Q: What surface of the target does the binder cover?

A: The target is the proteinase inhibitor I36 SMPI from Actinosynnema. The 87-residue minibinder lies across a patch of its strands and the neighbouring loops. Nothing here is measured in a lab: the structures are computed, and so is every effect of a change.

Q: The target sequence is MTTSKPIAALATALLALAAAPGAHAATAVADAPAQATCEFAGTLCLWDRTGFTGTRFTVSPFPPGTATCVDLVEHGWGERARSAVNTSTKTMALFLTDDCTGHPYPVDAGSSQSELNIAANSAWVQ

The starting binder is MAIELKDDIELDGLSYQVFYNEEKDEYGNLLFFEDNKSIGWIEFYLEDGKVEILDASAKTKKLKKKAKKNLKKVIKKLKKEGFFKKK

The two are predicted to dock like this:
């Protein structure tokens, strides 16, 4: 039983690996930008889990053509973002501080980051 | 408070954007780019109109040196355009 099942499962897994159905060429898991839903122009989308999952918080400058520092802590988003998408044509940045001071952690124009390496408390959006 | 955006500054083959906190008139970050990708930054402040560098990071030491050299020129250009409005 175990030998037959493992051998049959291995054969199936070998065929599945060889045919690697969705797992081979079209694995969607790693294509986070195509799975990320940030449908607003000029916007920083933040998620509280990696891979653009979980709860989403969006922020964009208003009026258009301006920049601003957003205090994420005031919005209940202090140290919460784990992934991000920037749909703007300008680089935005995250900061450890709540007032956009210190070392900028850039989220480049049109880019996405499936795992942020900062516990951000503020964002410069533009 | 919303801050009016300025066009990127182009100098010596790099693009620059200034992140300037209006509530902290004398504090800013200069980000610099190659092909729309950030490759470094300079944290600075202005003291009596003079630029002082607090910290800097760049993809290479050569790029960091180049951007530091250009920082004064970028700030001077922005001052001529009324960006900092010292007063």
């Amino acid at each position: 039983m175990t030998t037959s099942k493992p051998i049959a499962a291995l054969a199936t897994a070998l065929l599945a690996l060889a045919a690697a159905p969705g797992a081979h060429a079209a694995t969607a898991v790693a294509d986070a930008p195509a799975q990320a839903t940030c449908e607003f122009a000029g916007t920083l989308c933040l998620w509280d889990r990696t891979g653009f999952t979980g709860t989403r918080f969006t922020v964009s400058p208003f009026p258009p053509g301006t920049a601003t520092c957003v205090d994420l802590v005031e919005h209940g988003w202090g140290e919460r973002a784990r992934s991000a998408v920037n749909t703007s044509t300008k680089t935005m940045a995250l900061f450890l501080t709540d007032d956009c001071t210190g070392h900028p952690y850039p989220v480049d124009a049109g880019s996405s980051q499936s795992e942020l390496n900062i516990a951000a408390n503020s964002a410069w959006v533009q | 408070m919303a801050i009016e955006l300025k066009d990127d500054i182009e100098l010596d083959g790099l693009s620059y954007q200034v992140f300037y906190n209006e509530e902290k008139d004398e504090y800013g970050n200069l980000l610099f780019f190659e092909d729309n990708k950030s490759i470094g930054w300079i944290e600075f402040y202005l003291e009596d109109g003079k630029v002082e560098i607090l910290d800097a990071s760049a993809k290479t030491k050569k790029l960091k040196k180049k951007a530091k050299k250009n920082l004064k020129k970028v700030i001077k250009k922005l001052k001529k355009e009324g960006f900092f409005k010292k007063k």

Each mutant is compared with the working design, the best binder so far. N29Y replaces binder Asn29, which hydrogen-bonds to the backbone of target Gly102 and rests on Pro104. What does it do to the interaction?

A: It is predicted to loosen it. Tyr29 lies against target Gly102, His103 and Pro104, but the hydrogen bond disappears and the binder shifts. The ring is probably too long to place its hydroxyl where the amide sat. Asn29 stays.

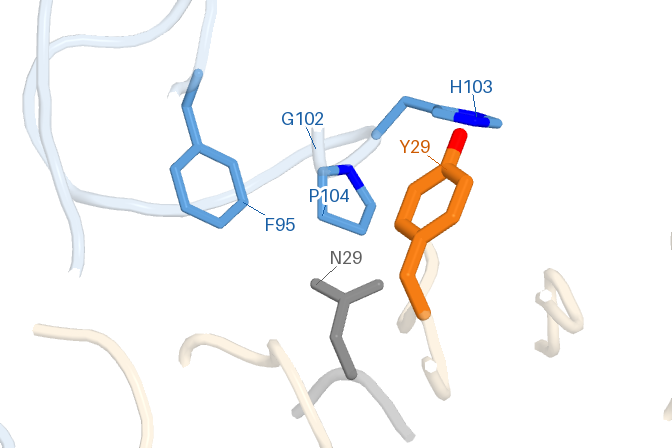
N29Y beside target Phe95, Gly102, His103 and Pro104, with the old side chain gray, the new one orange and target residues blue. Here and below, any dashes link polar atoms that lie close in one sampled model; the description keeps to bonds found in a majority of the models.

Q: Binder Phe19 packs against target Ala93, Trp124 and Gln126. Is F19M favourable or unfavourable for binding?

A: Favourable, by prediction. Met19 keeps target Ala93 and Trp124, trading Gln126 for Met92. Binder Ile3 also settles against Trp124, and binder Gln17 bonds to the backbone of target Thr91. A flexible hydrophobic chain may fit this patch better than a rigid ring. F19M enters the working design.

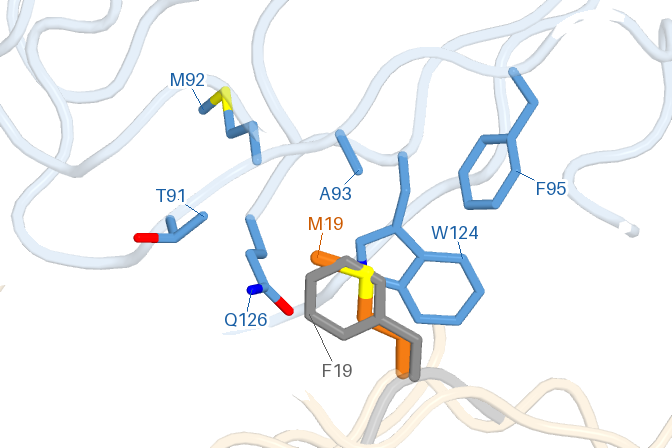
F19M with target Met92, Ala93, Trp124 and Gln126.

Q: Binder Asp8 forms a salt bridge with target Lys90, Gln17 hydrogen-bonds to Thr91 and Gln126, and Leu31 touches Pro104. Is D8P+Q17E+L31A a downgrade?

A: Yes, a large predicted downgrade. The binder no longer has a reliable placement, so new contacts cannot be read. Proline cannot form the salt bridge, glutamate lacks the amide's hydrogen-bond donor and alanine offers less surface. Any of these could be responsible.

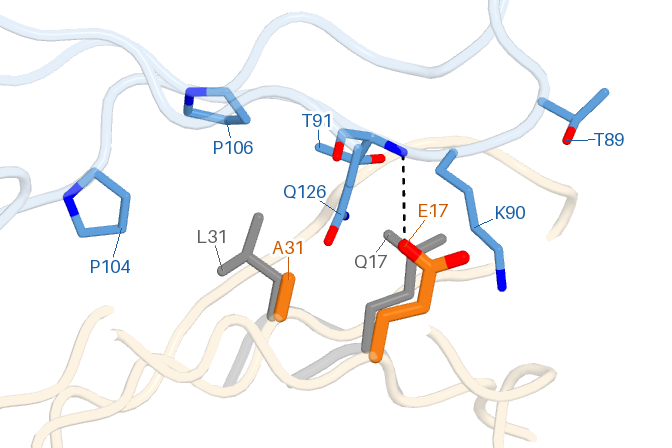
Q17E and L31A near target Lys90, Thr91, Pro104 and Gln126.

Q: Binder Ile3 pairs backbones with target Ala67 and touches Trp124. Leu5 covers target Gly65 through Ala67, Lys90 and Gln126, while Asn29 still meets Gly102 and Pro104. Is I3F+L5T+N29H predicted to be the better binder?

A: Yes, predicted better. Phe3 preserves isoleucine's contacts, and Thr5 hydrogen-bonds to the backbone of target Gly65. His29 keeps the Gly102 bond and adds packing on target Phe95, which binder Met19 now reaches too. Histidine plausibly combines a well-placed polar group with a ring, though credit belongs to the set. All three join Met19 in the working design.

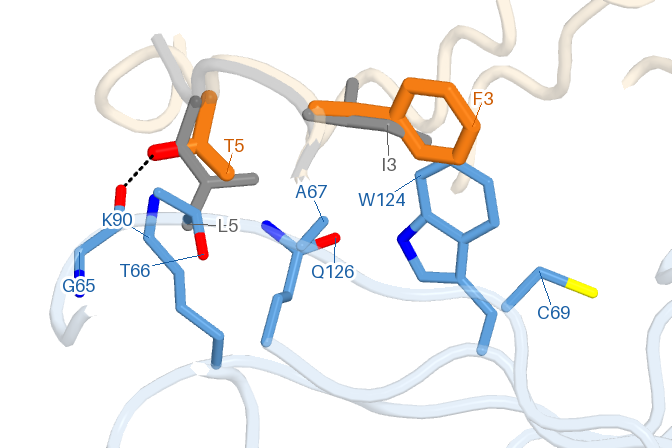
L5T and I3F with target Gly65, Thr66, Ala67, Trp124 and Gln126.

Q: Binder Met19 now sits on target Ala93, Phe95 and Trp124, Phe33 sits on Thr91, and Lys37 grazes Asp108. What happens to binding with M19A+F33Y+K37R?

A: It is expected to deteriorate sharply. Ala19 reaches only target Trp124, Tyr33 finds no lasting partner and Arg37 stays peripheral. The binder moves, and its Phe3 unpairs from target Ala67. Underfilling the hydrophobic patch is a plausible cause, but it is not tested alone.

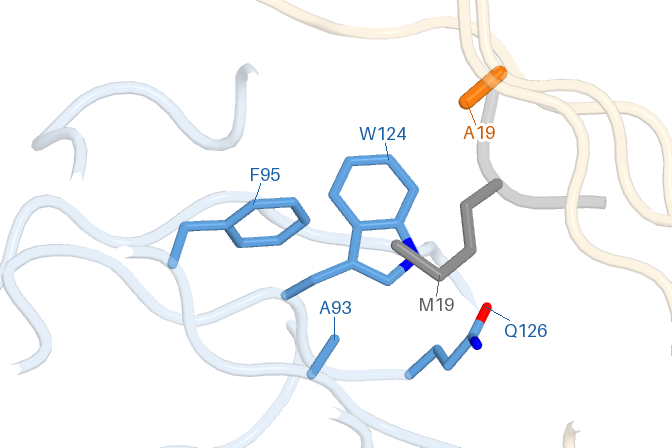
M19A with target Ala93, Phe95, Trp124 and Gln126.

Q: Binder Glu43 lies against target Gly102 and hydrogen-bonds to its backbone. What does E43G do to the interaction?

A: It loosens it greatly in the prediction. Gly43 makes no consistent contact, and binder Gln17 loses its packing on target Lys90 and Thr91. The site probably needs a side chain that reaches the loop, and glycine may also weaken the binder's strand.

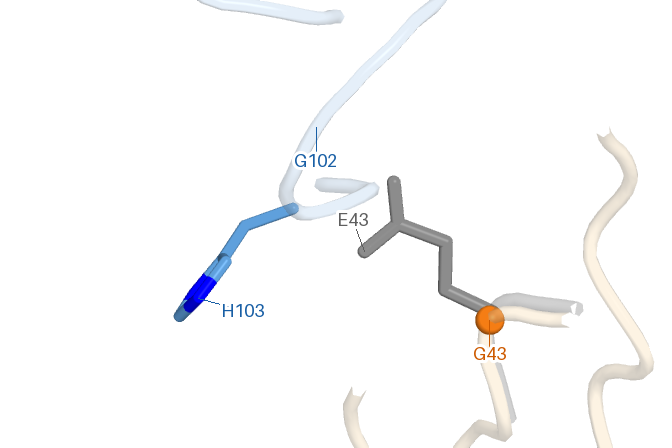
E43G with target Gly102 and His103.

Q: Binder Ala2 touches target Thr66, Gln17 packs and bonds around Lys90, Thr91 and Gln126, and Leu78 sits in a helix off the interface. Is A2E+Q17E+L78F favourable?

A: It is computed to be strongly unfavourable. Glu2 only skims the target, Glu17 retains the hydrogen bonds but loses packing on target Thr91, and Phe78 stays out of contact. These modest differences do not explain so large a drop.

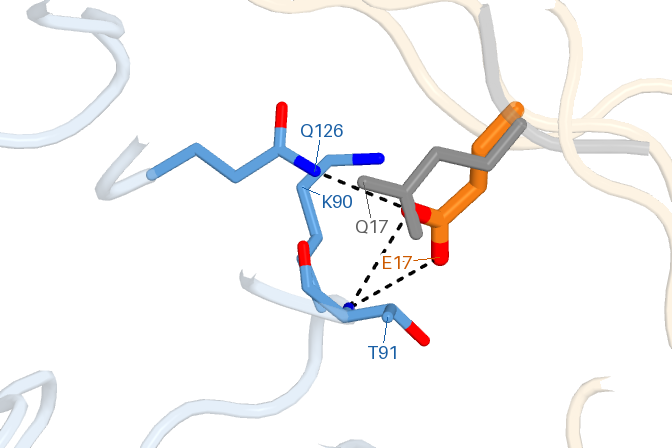
Q17E with target Lys90, Thr91 and Gln126.

Q: Binder Phe3 holds target Ala67 and Trp124, Asp7 brushes Lys90, and Met19 covers Ala93, Phe95 and Trp124. Should F3H+D7N+M19F count as a downgrade?

A: Yes, a predicted downgrade. Asn7 gains hydrogen bonds to target Lys90 and Gln126, but His3 disengages and Phe19 misses target Phe95. Binder Ala2 and Thr5 also leave target Thr66. The new polar bonds seem not to make up for a detached N-terminus and altered hydrophobic packing.

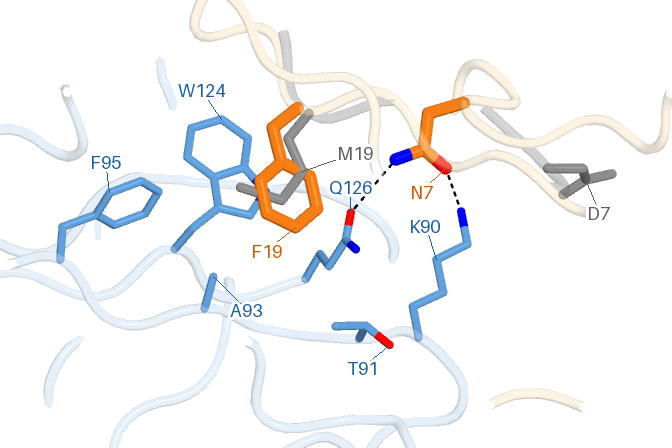
M19F and D7N with target Lys90, Ala93, Phe95, Trp124 and Gln126.

Q: Binder Leu31 now rests on target Thr91. Is L31Q predicted to bind better?

A: No, far worse, and the prediction cannot settle on an arrangement for the complex. A polar amide may be poorly tolerated where leucine provides nonpolar surface. That would also fit the earlier mutant containing Ala31, which offers little such surface.

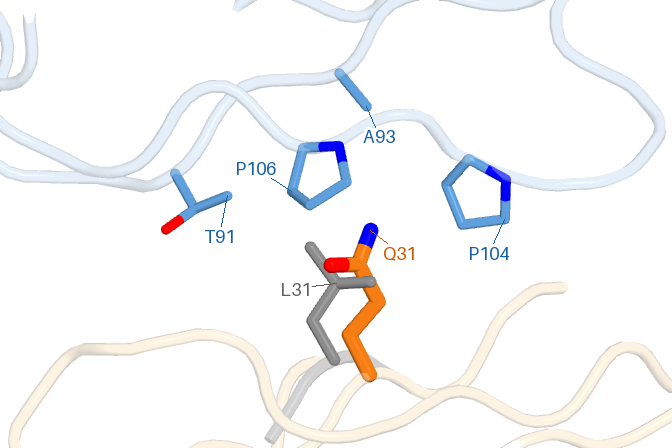
L31Q with target Thr91, Ala93, Pro104 and Pro106.

Q: Binder Phe3 pairs its backbone with target Ala67 and packs on Ala67 and Trp124. What happens to binding with F3M?

A: It probably deteriorates, according to the prediction. Met3 hardly reaches those partners, and binder Thr5 loses its bond to target Gly65. Isoleucine and phenylalanine both keep the backbone pairing, whereas methionine and histidine do not, suggesting that a firm, nonpolar side chain steadies this segment.

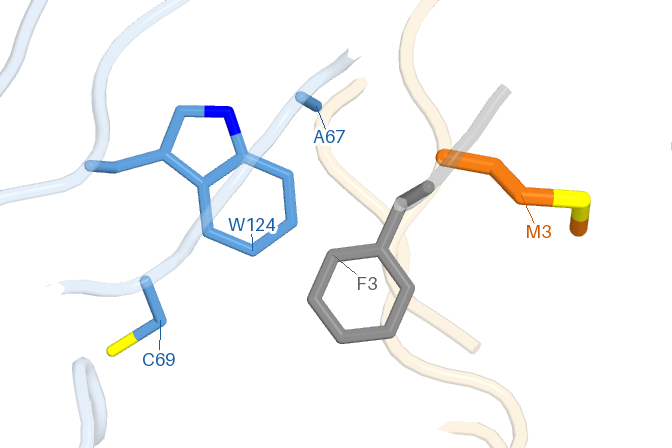
F3M with target Ala67, Cys69 and Trp124.

Q: Binder Asp8 pairs with target Lys90, His29 contacts Phe95, Gly102 and Pro104, and Lys37 skims Asp108. What does D8E+H29L+K37R do to the interaction?

A: The modelled interaction loosens greatly. Glu8 loses the salt bridge, which binder Asp7 takes over. Leu29 keeps only target Phe95, Arg37 remains marginal, and binder Phe3 leaves target Ala67. Like tyrosine, leucine gives up the Gly102 bond, a likely contributor that this combination cannot isolate.

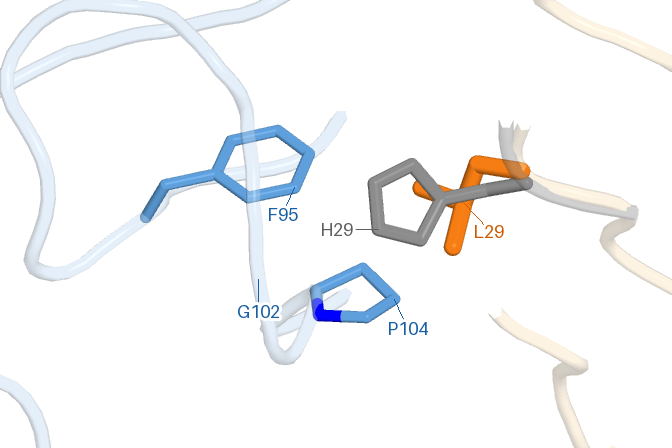
H29L with target Phe95, Gly102 and Pro104, the old binder laid onto the new pose.

Q: Binder Met1 brushes target Ala67 and Thr68, and Tyr20 brushes Trp124. Tyr27 packs on target Thr101 and bonds to the Gly102 backbone. Is M1K+Y20L+Y27T favourable?

A: It is predicted to be very unfavourable. Lys1 and Leu20 stay at the fringe, while Thr27 loses touch with the target. Threonine has a hydroxyl but probably lacks the reach, although the other changes may share the blame.

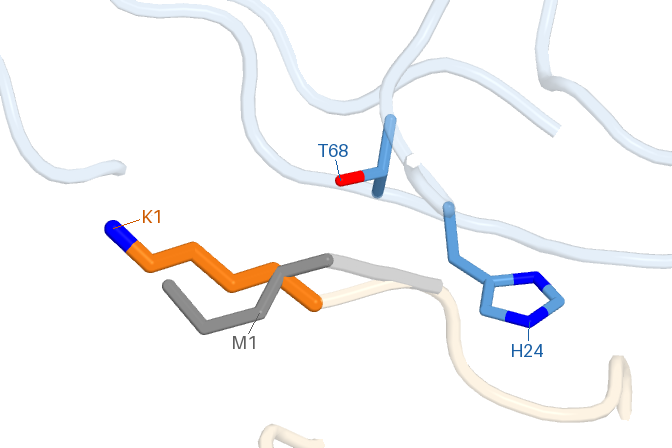
M1K with target His24 and Thr68.

Q: Y20V+Y27L+W41S changes the same two binder tyrosines, near target Trp124 and on Thr101 and Gly102, plus Trp41, which covers target His103 and Pro104. Is it a downgrade?

A: Yes, a steep one by prediction. Val20 stays marginal, Leu27 keeps target Thr101 without the Gly102 bond, and Ser41 keeps only Pro104. Stripping aromatic cover and a hydrogen bond from the same target loop is probably costly, though the shares are unknown.

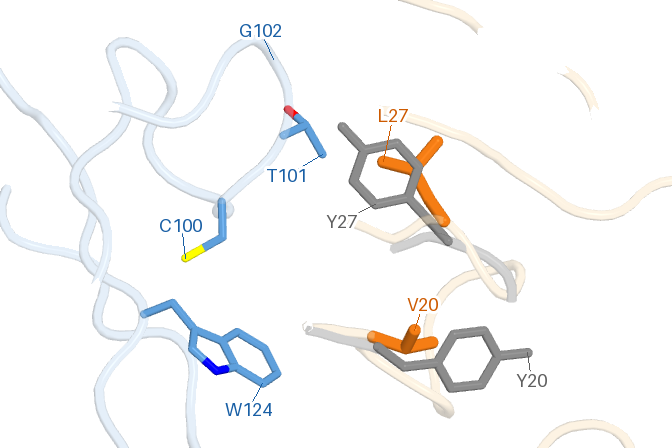
Y27L and Y20V with target Cys100, Thr101, Gly102 and Trp124.

Q: Binder Thr5 bonds to target Gly65 and touches Thr66, Ala67 and Gln126. Leu31 lies on target Thr91, and Asn36 grazes Asp108. Is T5V+L31F+N36D predicted to be the better binder?

A: No, predicted far worse, with no dependable docking position. Valine lacks threonine's hydroxyl, phenylalanine may crowd the leucine site, and aspartate could repel target Asp108. Without trustworthy contacts, these remain guesses.

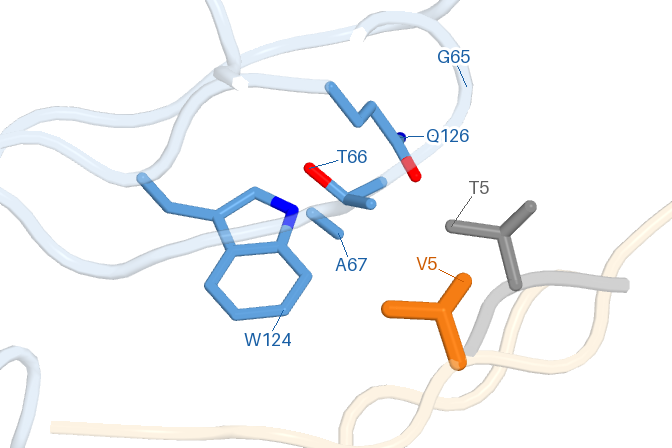
T5V with target Gly65, Thr66, Ala67, Trp124 and Gln126.

Q: E43D shortens binder Glu43, which bonds to the backbone of target Gly102. What happens to binding?

A: It is expected to fall sharply. Asp43 merely grazes target Gly102 through Pro104, and the hydrogen bond is gone. Since the charge is unchanged, this result and the glycine one both point to reach as the likely requirement.

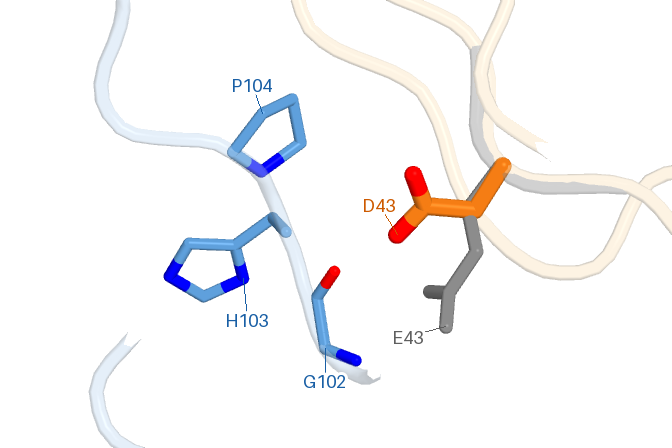
E43D with target Gly102, His103 and Pro104.

Q: Binder Lys37 makes only glancing contact with target Asp108. What does K37F do to the interaction?

A: It is predicted to loosen it. Phe37 is just as peripheral, while binder Thr5 leaves target Gln126 and binder Asn21 leaves target Trp124. Losing a positive charge near aspartate may matter, but the local contacts offer no clear explanation.

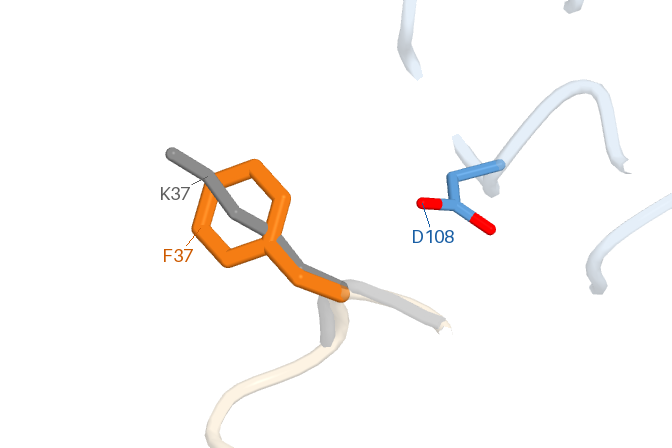
K37F with target Asp108.

Q: Binder Phe33 packs against target Thr91. Is F33V favourable or unfavourable?

A: Unfavourable, as computed. Val33 scarcely reaches target Thr91, and binder Gln17 loses its packing there as well. Valine is probably too short. Size cannot be the whole story, since tyrosine also loses this contact in an earlier combination.

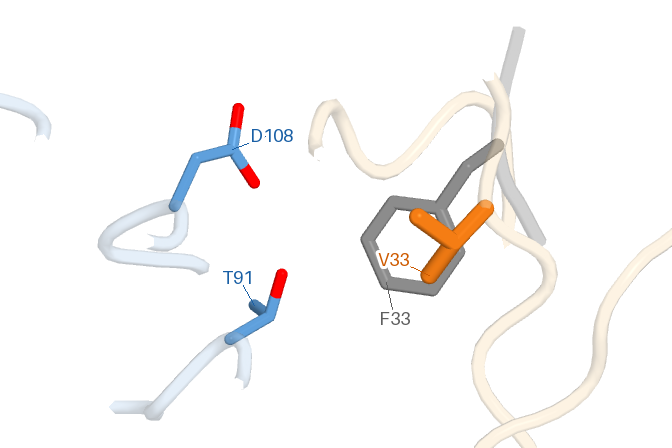
F33V with target Thr91 and Asp108.

Q: Binder Met1 skims target Ala67 and Thr68, Phe33 rests on Thr91, and Asn36 skims Asp108. Is M1F+F33E+N36I a downgrade?

A: Yes, a large predicted downgrade. Phe1 gains a backbone hydrogen bond to target Thr68, and Ile36 stays marginal. Glu33 bonds to target Thr91 but brings negative charge close to Asp108. Repulsion and the loss of the ring may outweigh the new bonds, though no single change can be blamed.

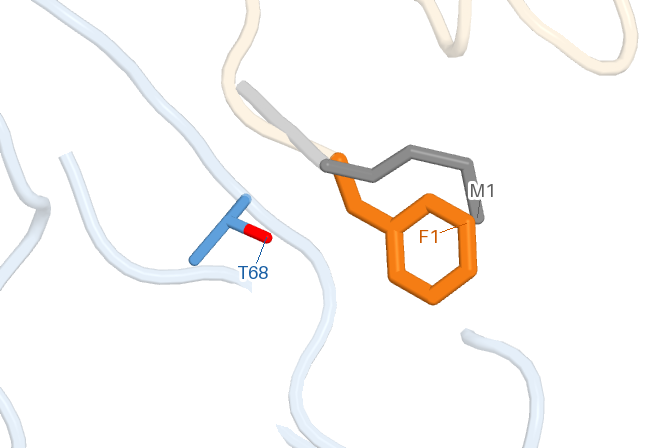
M1F with target Thr68.

Q: Which design comes out best overall?

A: The working design carrying I3F+L5T+F19M+N29H. It is predicted to bind far better than the start, with a confidently modelled interface.

Its sequence is MAFETKDDIELDGLSYQVMYNEEKDEYGHLLFFEDNKSIGWIEFYLEDGKVEILDASAKTKKLKKKAKKNLKKVIKKLKKEGFFKKK

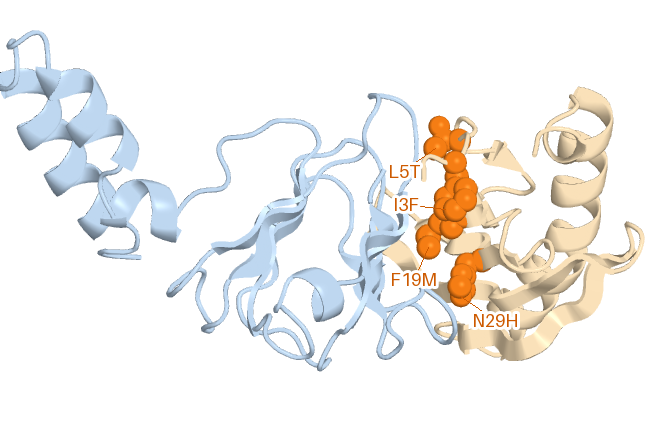
The final complex, with the target pale blue, the binder pale orange and side chains that differ from the start as orange spheres.

Q: What does this target want from a binder?

A: The predictions favour a long, flexible hydrophobic side chain, binder Met19, over target Ala93, Phe95 and Trp124. Nearby, they favour nonpolar Phe3 pairing backbones with target Ala67, alongside small, polar Thr5 bonding to target Gly65. Around target Thr91, they favour binder Leu31 and Phe33.

The backbone of target Gly102 appears to want hydrogen-bond partners of the right length, supplied by binder Tyr27, His29 and Glu43. Binder Trp41 covers the adjoining His103 and Pro104, and binder Asp8 and Gln17 meet target Lys90 and Gln126, though these three binder residues change only in combinations. Binder Lys24, Ser38 and Asp55, which engage target Asp99, Asp108 and His103 respectively, are never varied.

In the binder, the predictions argue against shortening Glu43 or Phe33, putting tyrosine at 29, making position 31 polar, or using methionine at 3 or phenylalanine at 37. Less certainly, they argue against shrinking Met19 or Tyr27 and against adding negative charge beside target Asp108.